# Mutating a minibinder against ferrous iron transport protein A

Target, ferrous iron transport protein A from Actinomycetes: MSVLGVGARVVIRYRIEGGFTDALGNLTELDERFCTVATKRDEVRIDLSRVVATKGVPPPPTPRSRREAPDSGS

Starting binder, 94 residues: SKSRKELFKEFLKRLEKAFDKYEVSKKLRKKVLKAIRKAYKKGYIVAASIYSPDGKTISLNMGDIDNATFVGSDAYVPDEEHPVEIFLFWFKPQ

Modelled complex:
């Protein structure tokens, strides 16, 4: 693991058949060949050789969305 | 094969559909698009992920990143106004 350790929240973009996809969640396992990301939907085990991008991310805050501009519709 | 400009146009079209699907605010769209256009002008291949609060994702690439070098990323995490998370990835071609 470069800058990330087990317990960190991460987004990982990795190669699959037919393209690329992402896994966002907590890193629960990490060794020299694989990592496991616990997403909101499932656990994803990723071969590190397929990884094309990584980013450590802060935990999500509680969303209270509604700060759109009031006059956006005209 | 398609030109770099055509690939970017198609990428932006798909990104706008994803923005609409997840109701991304105008403020966040402007911020994300500014970063994307800056990266494009530097010659990078651009990529993005949008994650909904329930964990569904849309993953977009401007082109083939298999032969490109990852050089950086940006993250736009949820806050009071934006429940989705958006991640940007930058790649240097060959």
């Amino acid at each position: 693991m470069s800058v990330l350790g087990v317990g960190a929240r991460v987004v990982i973009r990795y190669r699959i058949e037919g393209g690329f996809t992402d896994a966002l969640g907590n890193l629960t396992e990490l060794d020299e060949r694989f990592c496991t990301v616990a997403t909101k939907r499932d656990e994803v085990r990723i071969d590190l050789s397929r990884v094309v991008a990584t980013k450590g991310v802060p935990p999500p805050p509680t969303p209270r969305s509604r700060r759109e501009a009031p006059d956006s519709g005209s | 094969s398609k030109s770099r400009k055509e690939l970017f146009k198609e990428f932006l079209k798909r990104l706008e559909k994803a923005f609409d699907k997840y109701e991304v605010s105008k403020k966040l769209r402007k911020k994300v698009l500014k970063a994307i256009r800056k990266a494009y002008k530097k010659g990078y291949i651009v990529a993005a992920s949008i994650y909904s609060p329930d964990g569904k994702t849309i993953s977009l690439n401007m082109g083939d990143i298999d032969n490109a070098t990852f050089v950086g990323s940006d993250a736009y995490v949820p806050d009071e106004e934006h429940p989705v998370e958006i991640f940007l990835f930058w790649f240097k071609p060959q």

The site spans target strands carrying hydrophobic Val11, Phe20, Leu24, Val52 and Ala53 among charged Arg9, Arg13, Arg15, Asp22 and Lys55. Target loops add Lys40, Arg41, Val57 and several prolines. The binder meets this surface with four strands and their loops.

All structures and binding changes here are computed predictions, not experimental observations. Each mutant is made from the parent, the best binder so far, and compared with it.

## 1. Phenylalanine 87 to leucine, phenylalanine 91 to tryptophan

With these mutations installed, the binder is predicted to be inferior. Phe87 spans target Val11, Leu24 and Val57, while the smaller leucine reaches only Val11. Trp91 trades target Ala53 for Arg13 and hydrogen-bonds to the target's Val52 backbone. Thinner hydrophobic coverage may outweigh that bond.

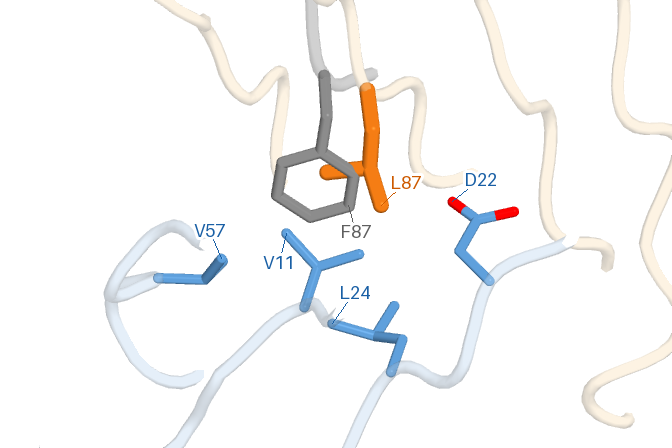
Phenylalanine 87 to leucine near target Val11, Leu24 and Val57, with the old side chain gray, the new orange and the target blue. The close-ups each come from a single predicted structure, whose polar contacts are dashed; the description keeps to bonds found in a majority of the models.

## 2. Serine 49 to valine, glutamate 85 to arginine

The predicted effect on binding is severe impairment, and no reliable pose emerges. In the parent, Ser49 hydrogen-bonds to target Arg13 and Asp22, and Glu85 forms a salt bridge with target Arg9. Valine cannot make those bonds, and arginine would face a like charge.

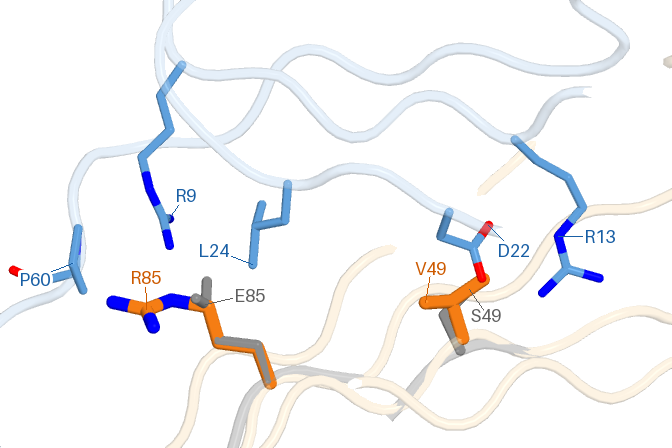
Serine 49 to valine and glutamate 85 to arginine, overlaid on the parent's pose near target Arg9, Arg13 and Asp22.

## 3. Serine 49 to alanine, tryptophan 90 to tyrosine

This mutant outperforms the parent in predicted binding and replaces it. Ala49 gives up serine's hydrogen bonds but still rests against target Asp22. Binder Ala47 gains contact with target Arg13, while binder Tyr51 loses Asp22. Neither residue at 90 touches the target steadily, and the contacts do not readily explain the gain.

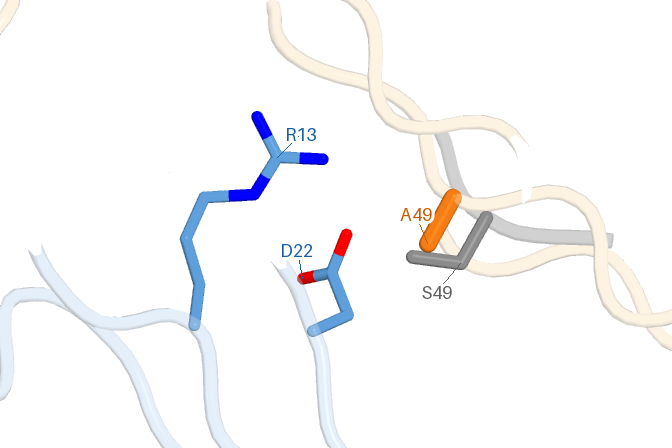
Serine 49 to alanine beside target Arg13 and Asp22.

## 4. Serine 73 to tyrosine, phenylalanine 87 to valine

With these mutations, the modelled binder appears to bind far less tightly and cannot be placed with confidence. A tyrosine may crowd target Lys55, where the small Ser73 sits. Valine is probably too short to cover Phe87's hydrophobic patch.

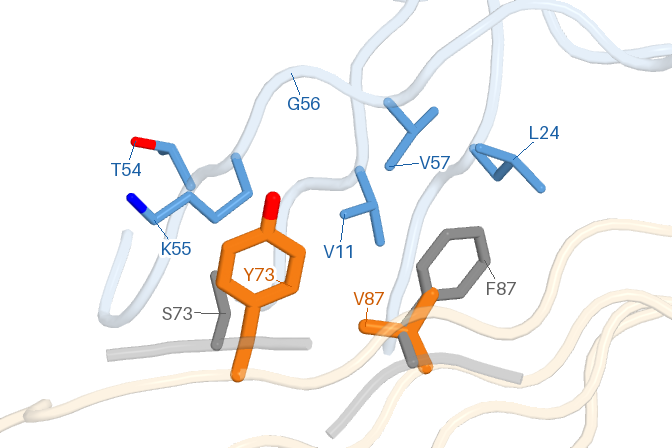
Serine 73 to tyrosine and phenylalanine 87 to valine near target Val11, Leu24, Lys55 and Val57.

## 5. Alanine 49 to aspartate, lysine 56 to tyrosine, isoleucine 65 to leucine

Against the parent, this mutant's computed binding is worse. Asp49 gains a salt bridge with target Arg13 but sits close to the negative target Asp22. Binder Leu60 and Phe89 also lose their hold on Arg13. Tyr56 and Leu65 keep their predecessors' contacts with target Arg41 and Phe20, so suspicion falls on the aspartate.

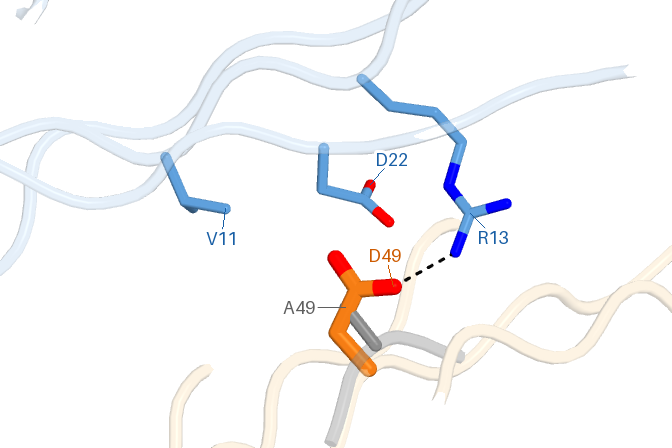
Alanine 49 to aspartate among target Val11, Arg13 and Asp22.

## 6. Threonine 57 to leucine, phenylalanine 87 to leucine

These mutations are expected to make a far inferior binder, with no dependable pose. Leu87 again removes the ring that covers target Val11, Leu24 and Val57. Binder Thr57 lies against target Asp22, where a larger, nonpolar leucine may add to the cost.

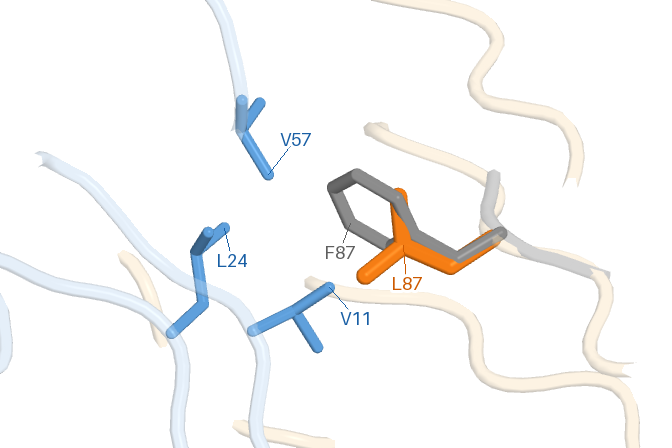
Phenylalanine 87 to leucine, overlaid on the parent's pose near target Val11, Leu24 and Val57.

## 7. Tyrosine 51 to phenylalanine, glutamate 80 to glutamine

The prediction is a probable improvement, and this mutant becomes the parent. Tyr51 touches target Leu24 and hydrogen-bonds to its backbone. Without the hydroxyl, the ring settles across target Val11, Asp22, Ala23 and Leu24, and binder Glu85 also reaches Leu24. Glu80 only grazes target Arg64 and Gln80 makes no lasting contact, so broader packing at 51 is the likelier cause.

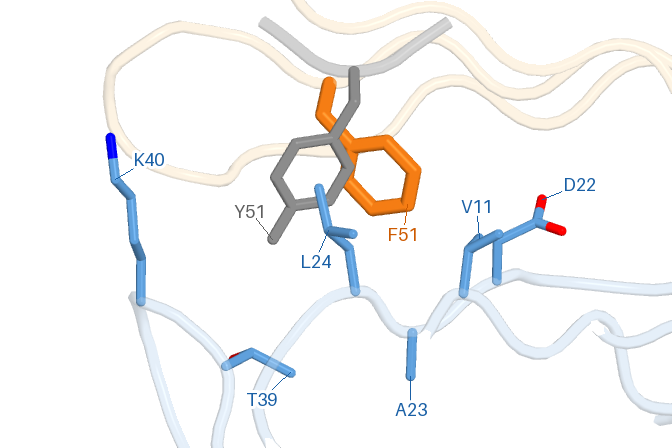
Tyrosine 51 to phenylalanine against target Val11, Asp22, Ala23 and Leu24.

## 8. Alanine 49 to serine, phenylalanine 51 to glutamate

This mutant underperforms the parent in predicted binding. Ser49 recovers a hydrogen bond to target Asp22, but Glu51 keeps only target Leu24 from the ring's footprint. The salt bridge from binder Asp54 to target Arg41 also goes. A carboxylate seems poorly suited to a hydrophobic patch edged by an aspartate.

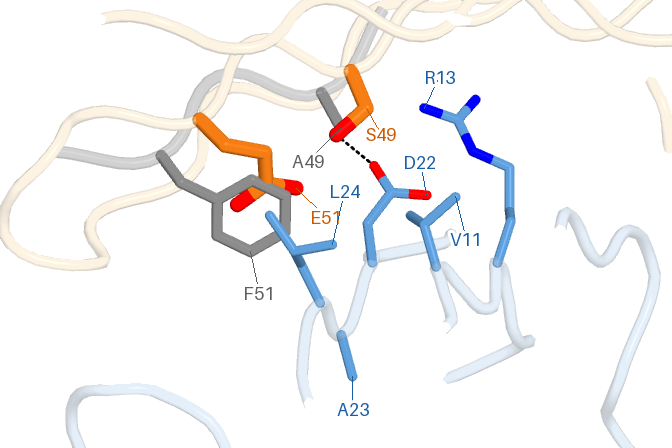
Alanine 49 to serine and phenylalanine 51 to glutamate near target Val11, Arg13, Asp22 and Leu24.

## 9. Glutamine 80 to glutamate, glutamate 85 to lysine

With this pair, the binder appears far weaker in the model, and its placement is uncertain. Position 80 has no stable target contact in the parent, and earlier parents carry glutamate there. The likelier problem is Lys85, which would turn the salt bridge with target Arg9 into repulsion.

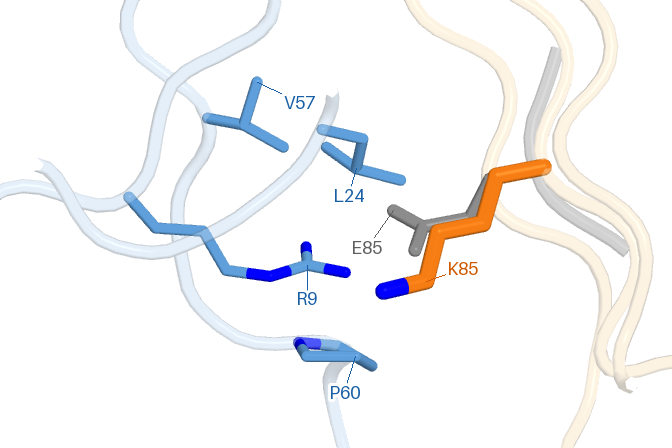
Glutamate 85 to lysine, overlaid on the parent's pose near target Arg9 and Leu24.

## 10. Alanine 49 to aspartate, phenylalanine 51 to lysine

Compared with the parent, computed binding is far worse, and no trustworthy pose is found. Aspartate would again put negative charge where alanine touches target Asp22. Lysine would replace the flat ring over target Val11 and Leu24 with a flexible, charged chain.

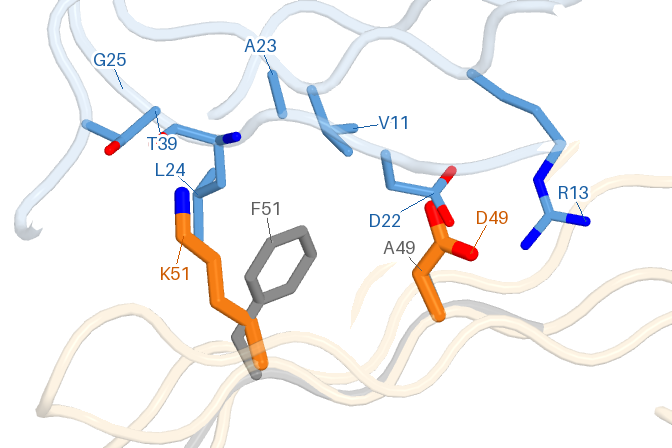
Alanine 49 to aspartate and phenylalanine 51 to lysine, overlaid on the parent's pose near target Val11, Asp22 and Leu24.

## 11. Asparagine 61 to glutamate, phenylalanine 70 to leucine, glutamine 80 to glutamate

With these mutations installed, the binder is predicted to be superior, and all three carry forward. Glu61 turns asparagine's hydrogen bond with target Arg13 into a salt bridge. Leu70 keeps the contact with target Ala53, and position 80 still has no steady partner. Binder Thr57 now touches target Asp22, and binder Ser73 hydrogen-bonds to target Lys55. The new charge pair is a plausible cause, though it is not tested alone.

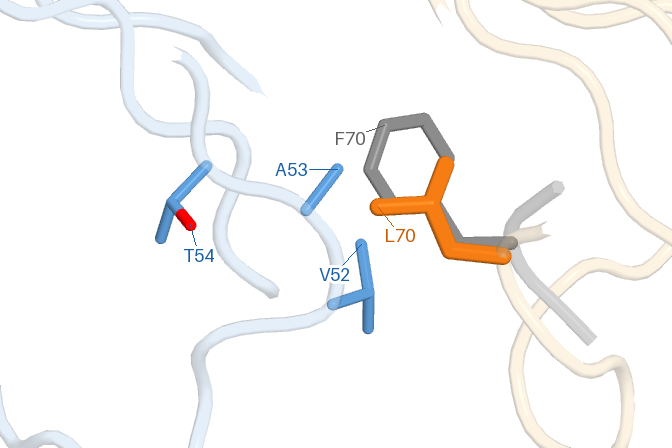
Phenylalanine 70 to leucine beside target Val52, Ala53 and Thr54.

## 12. Alanine 49 to lysine, phenylalanine 51 to isoleucine

Severe impairment is the predicted result, without a credible pose. Lys49 could in principle pair with target Asp22, but it brings bulk and positive charge near target Arg13. Isoleucine is hydrophobic, yet its branched shape may not reproduce the ring's spread from target Val11 to Leu24.

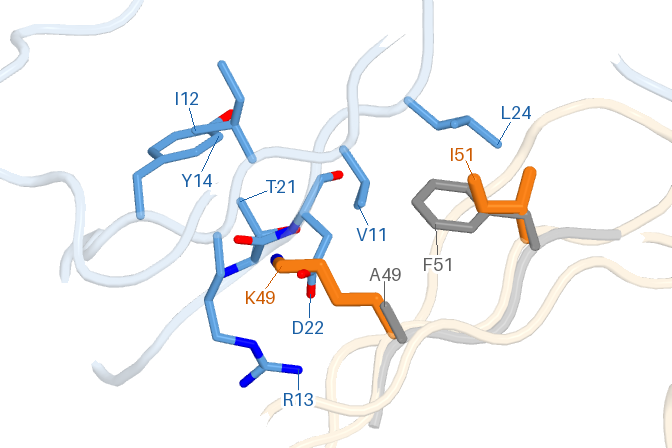
Alanine 49 to lysine and phenylalanine 51 to isoleucine, overlaid on the parent's pose near target Val11, Arg13, Asp22 and Leu24.

## 13. Phenylalanine 51 to aspartate, glutamate 85 to phenylalanine

This mutant falls far short of the parent in predicted binding, and its pose shifts. Asp51 leaves the hydrophobic patch for a salt bridge with target Lys55. Phe85 touches target Val11 and Lys55, giving up Arg9 and Leu24. Binder contacts with target Arg41 also disappear, so the new contacts apparently cannot repay the losses.

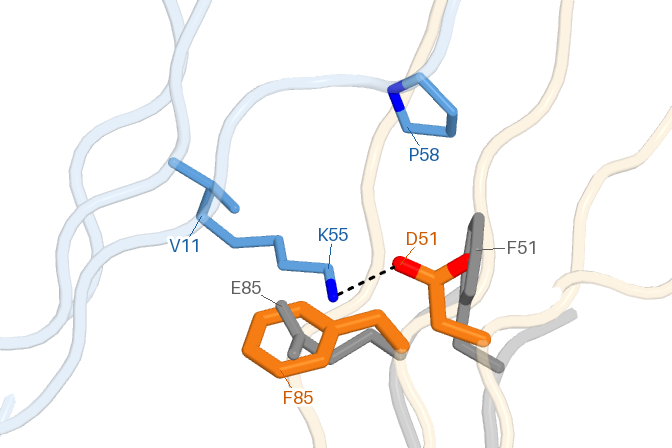
Phenylalanine 51 to aspartate and glutamate 85 to phenylalanine near target Val11 and Lys55, with the parent overlaid on the new pose.

## 14. Alanine 49 to serine, glutamate 61 to threonine, valine 77 to tyrosine

With these mutations, the modelled binder appears to bind less tightly. Ser49 hydrogen-bonds to target Arg13 and Asp22, and Tyr77 adds target Pro58 to valine's contact with Pro61. However, Thr61 reduces the Arg13 salt bridge to a hydrogen bond, and binder Ala47 and Thr57 lose their contacts. The charge pair may be worth more than the additions.

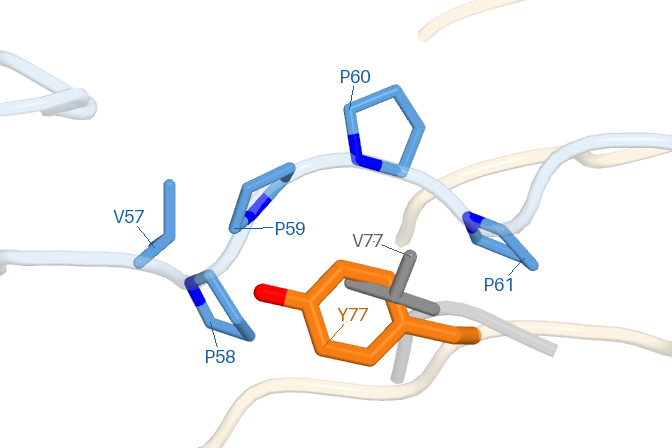
Valine 77 to tyrosine beside target Pro58, Pro60 and Pro61.

## 15. Lysine 56 to arginine, leucine 60 to isoleucine

This mutant's computed binding is about equivalent, so the parent stays. Arg56 lies against target Arg41 as lysine does, though the like charges are now close. Ile60 keeps the hydrogen bond to target Arg13, which uses the binder's backbone and so may tolerate a similar side chain. Binder Glu61 gains contact with target Phe20.

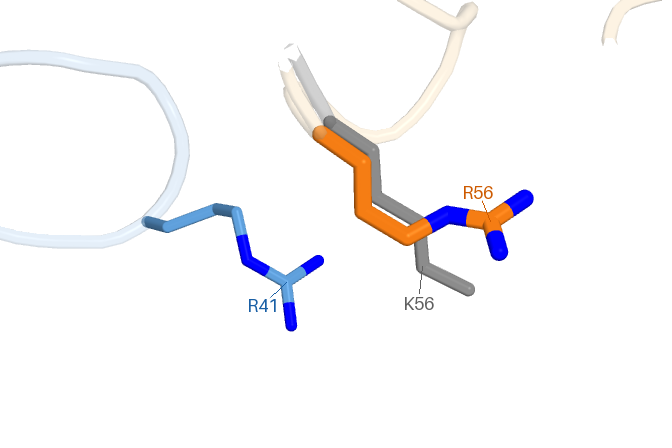
Lysine 56 to arginine beside target Arg41.

## 16. Threonine 57 to aspartate, phenylalanine 89 to tryptophan, phenylalanine 91 to histidine

These mutations are expected to give an inferior binder. Trp89 keeps target Val11, Arg13 and Ala53, adds Thr54 and Lys55, and hydrogen-bonds to Asp22. But Asp57 and His91 only brush target Asp22 and Val52, where their predecessors pack, and contacts with target Arg41 vanish. Those losses may mask any benefit from the larger ring.

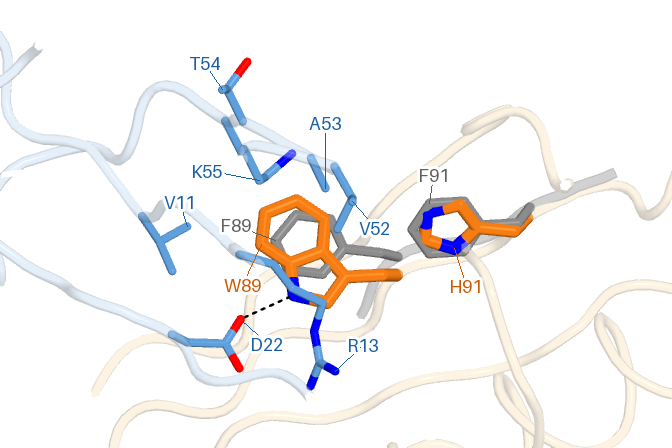
Phenylalanine 89 to tryptophan and phenylalanine 91 to histidine near target Val11, Asp22, Val52 and Ala53.

## 17. Alanine 49 to valine, lysine 56 to arginine, phenylalanine 87 to tryptophan

The prediction is a large impairment, with the pose unresolved. Arg56 is tolerated in mutant 15, which points toward the other mutations. Valine may crowd target Asp22, and tryptophan may not fit where Phe87 meets target Val11, Leu24 and Val57.

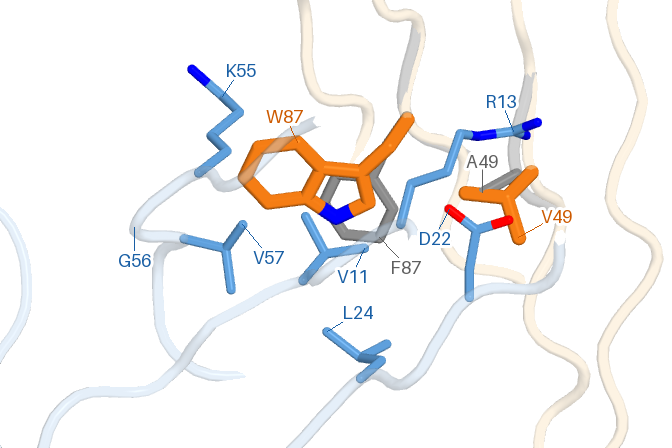
Alanine 49 to valine and phenylalanine 87 to tryptophan, overlaid on the parent's pose near target Val11, Asp22, Leu24 and Val57.

## 18. Glutamate 61 to proline, valine 77 to aspartate

This mutant greatly underperforms the parent in predicted binding, and the pose moves. Proline loses the salt bridge to target Arg13 and may distort the strand, since neighboring Leu60 also loses its backbone bond to Arg13. Asp77 gives up valine's contact with target Pro61, and packing against target Val52 and Lys55 is reduced.

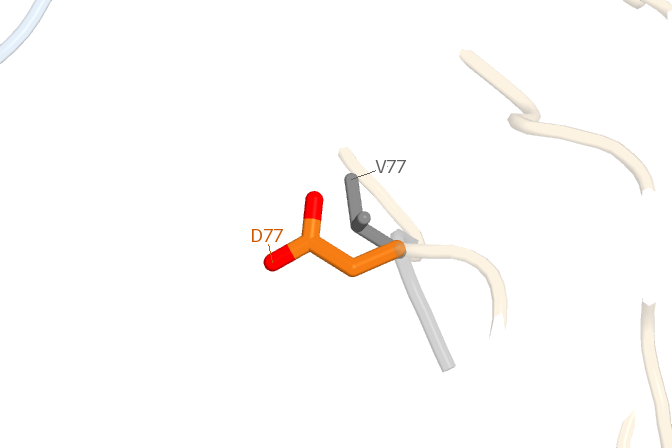
Valine 77 to aspartate, with the parent overlaid on the new pose and no target residue near enough to draw.

## The final binder

The best design is mutant 11: SKSRKELFKEFLKRLEKAFDKYEVSKKLRKKVLKAIRKAYKKGYIVAAAIFSPDGKTISLEMGDIDNATLVGSDAYVPDEEHPVEIFLFYFKPQ

It differs from the start by Ala49, Phe51, Glu61, Leu70 and Tyr90. Its predicted binding is far better, and its interface is modelled with confidence.

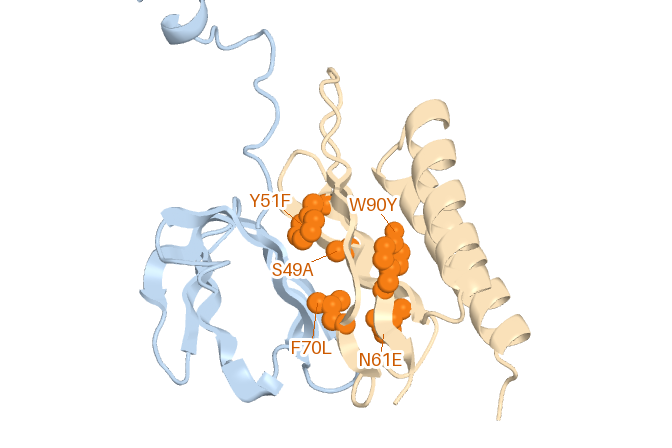
The final complex, with the target pale blue, the binder pale orange and the changed side chains as orange spheres.

## What this target wants

Because the mutations come in groups, each position's preference is an inference. The predictions favor a hydrophobic center, with binder Phe51 and Phe87 covering target Val11 and Leu24, and Phe89 and Phe91 extending over target Ala53 and Val52. Every mutant that replaces one of these phenylalanines is predicted to bind worse.

Around that center, the predictions favor acidic binder residues facing target arginines: Glu61 with Arg13, Glu85 with Arg9, Asp54 with Arg41 and Asp66 with Arg15. The binder's backbone at 48 and 60 also holds Arg13. Beside target Asp22, binder position 49 does best small and uncharged, as alanine.

The changes to avoid are bulk or charge at 49, charge at 51, resizing the side chain at 87, positive charge at 85 and proline at 61. An added hydrogen bond or salt bridge seems not to help when it costs existing packing.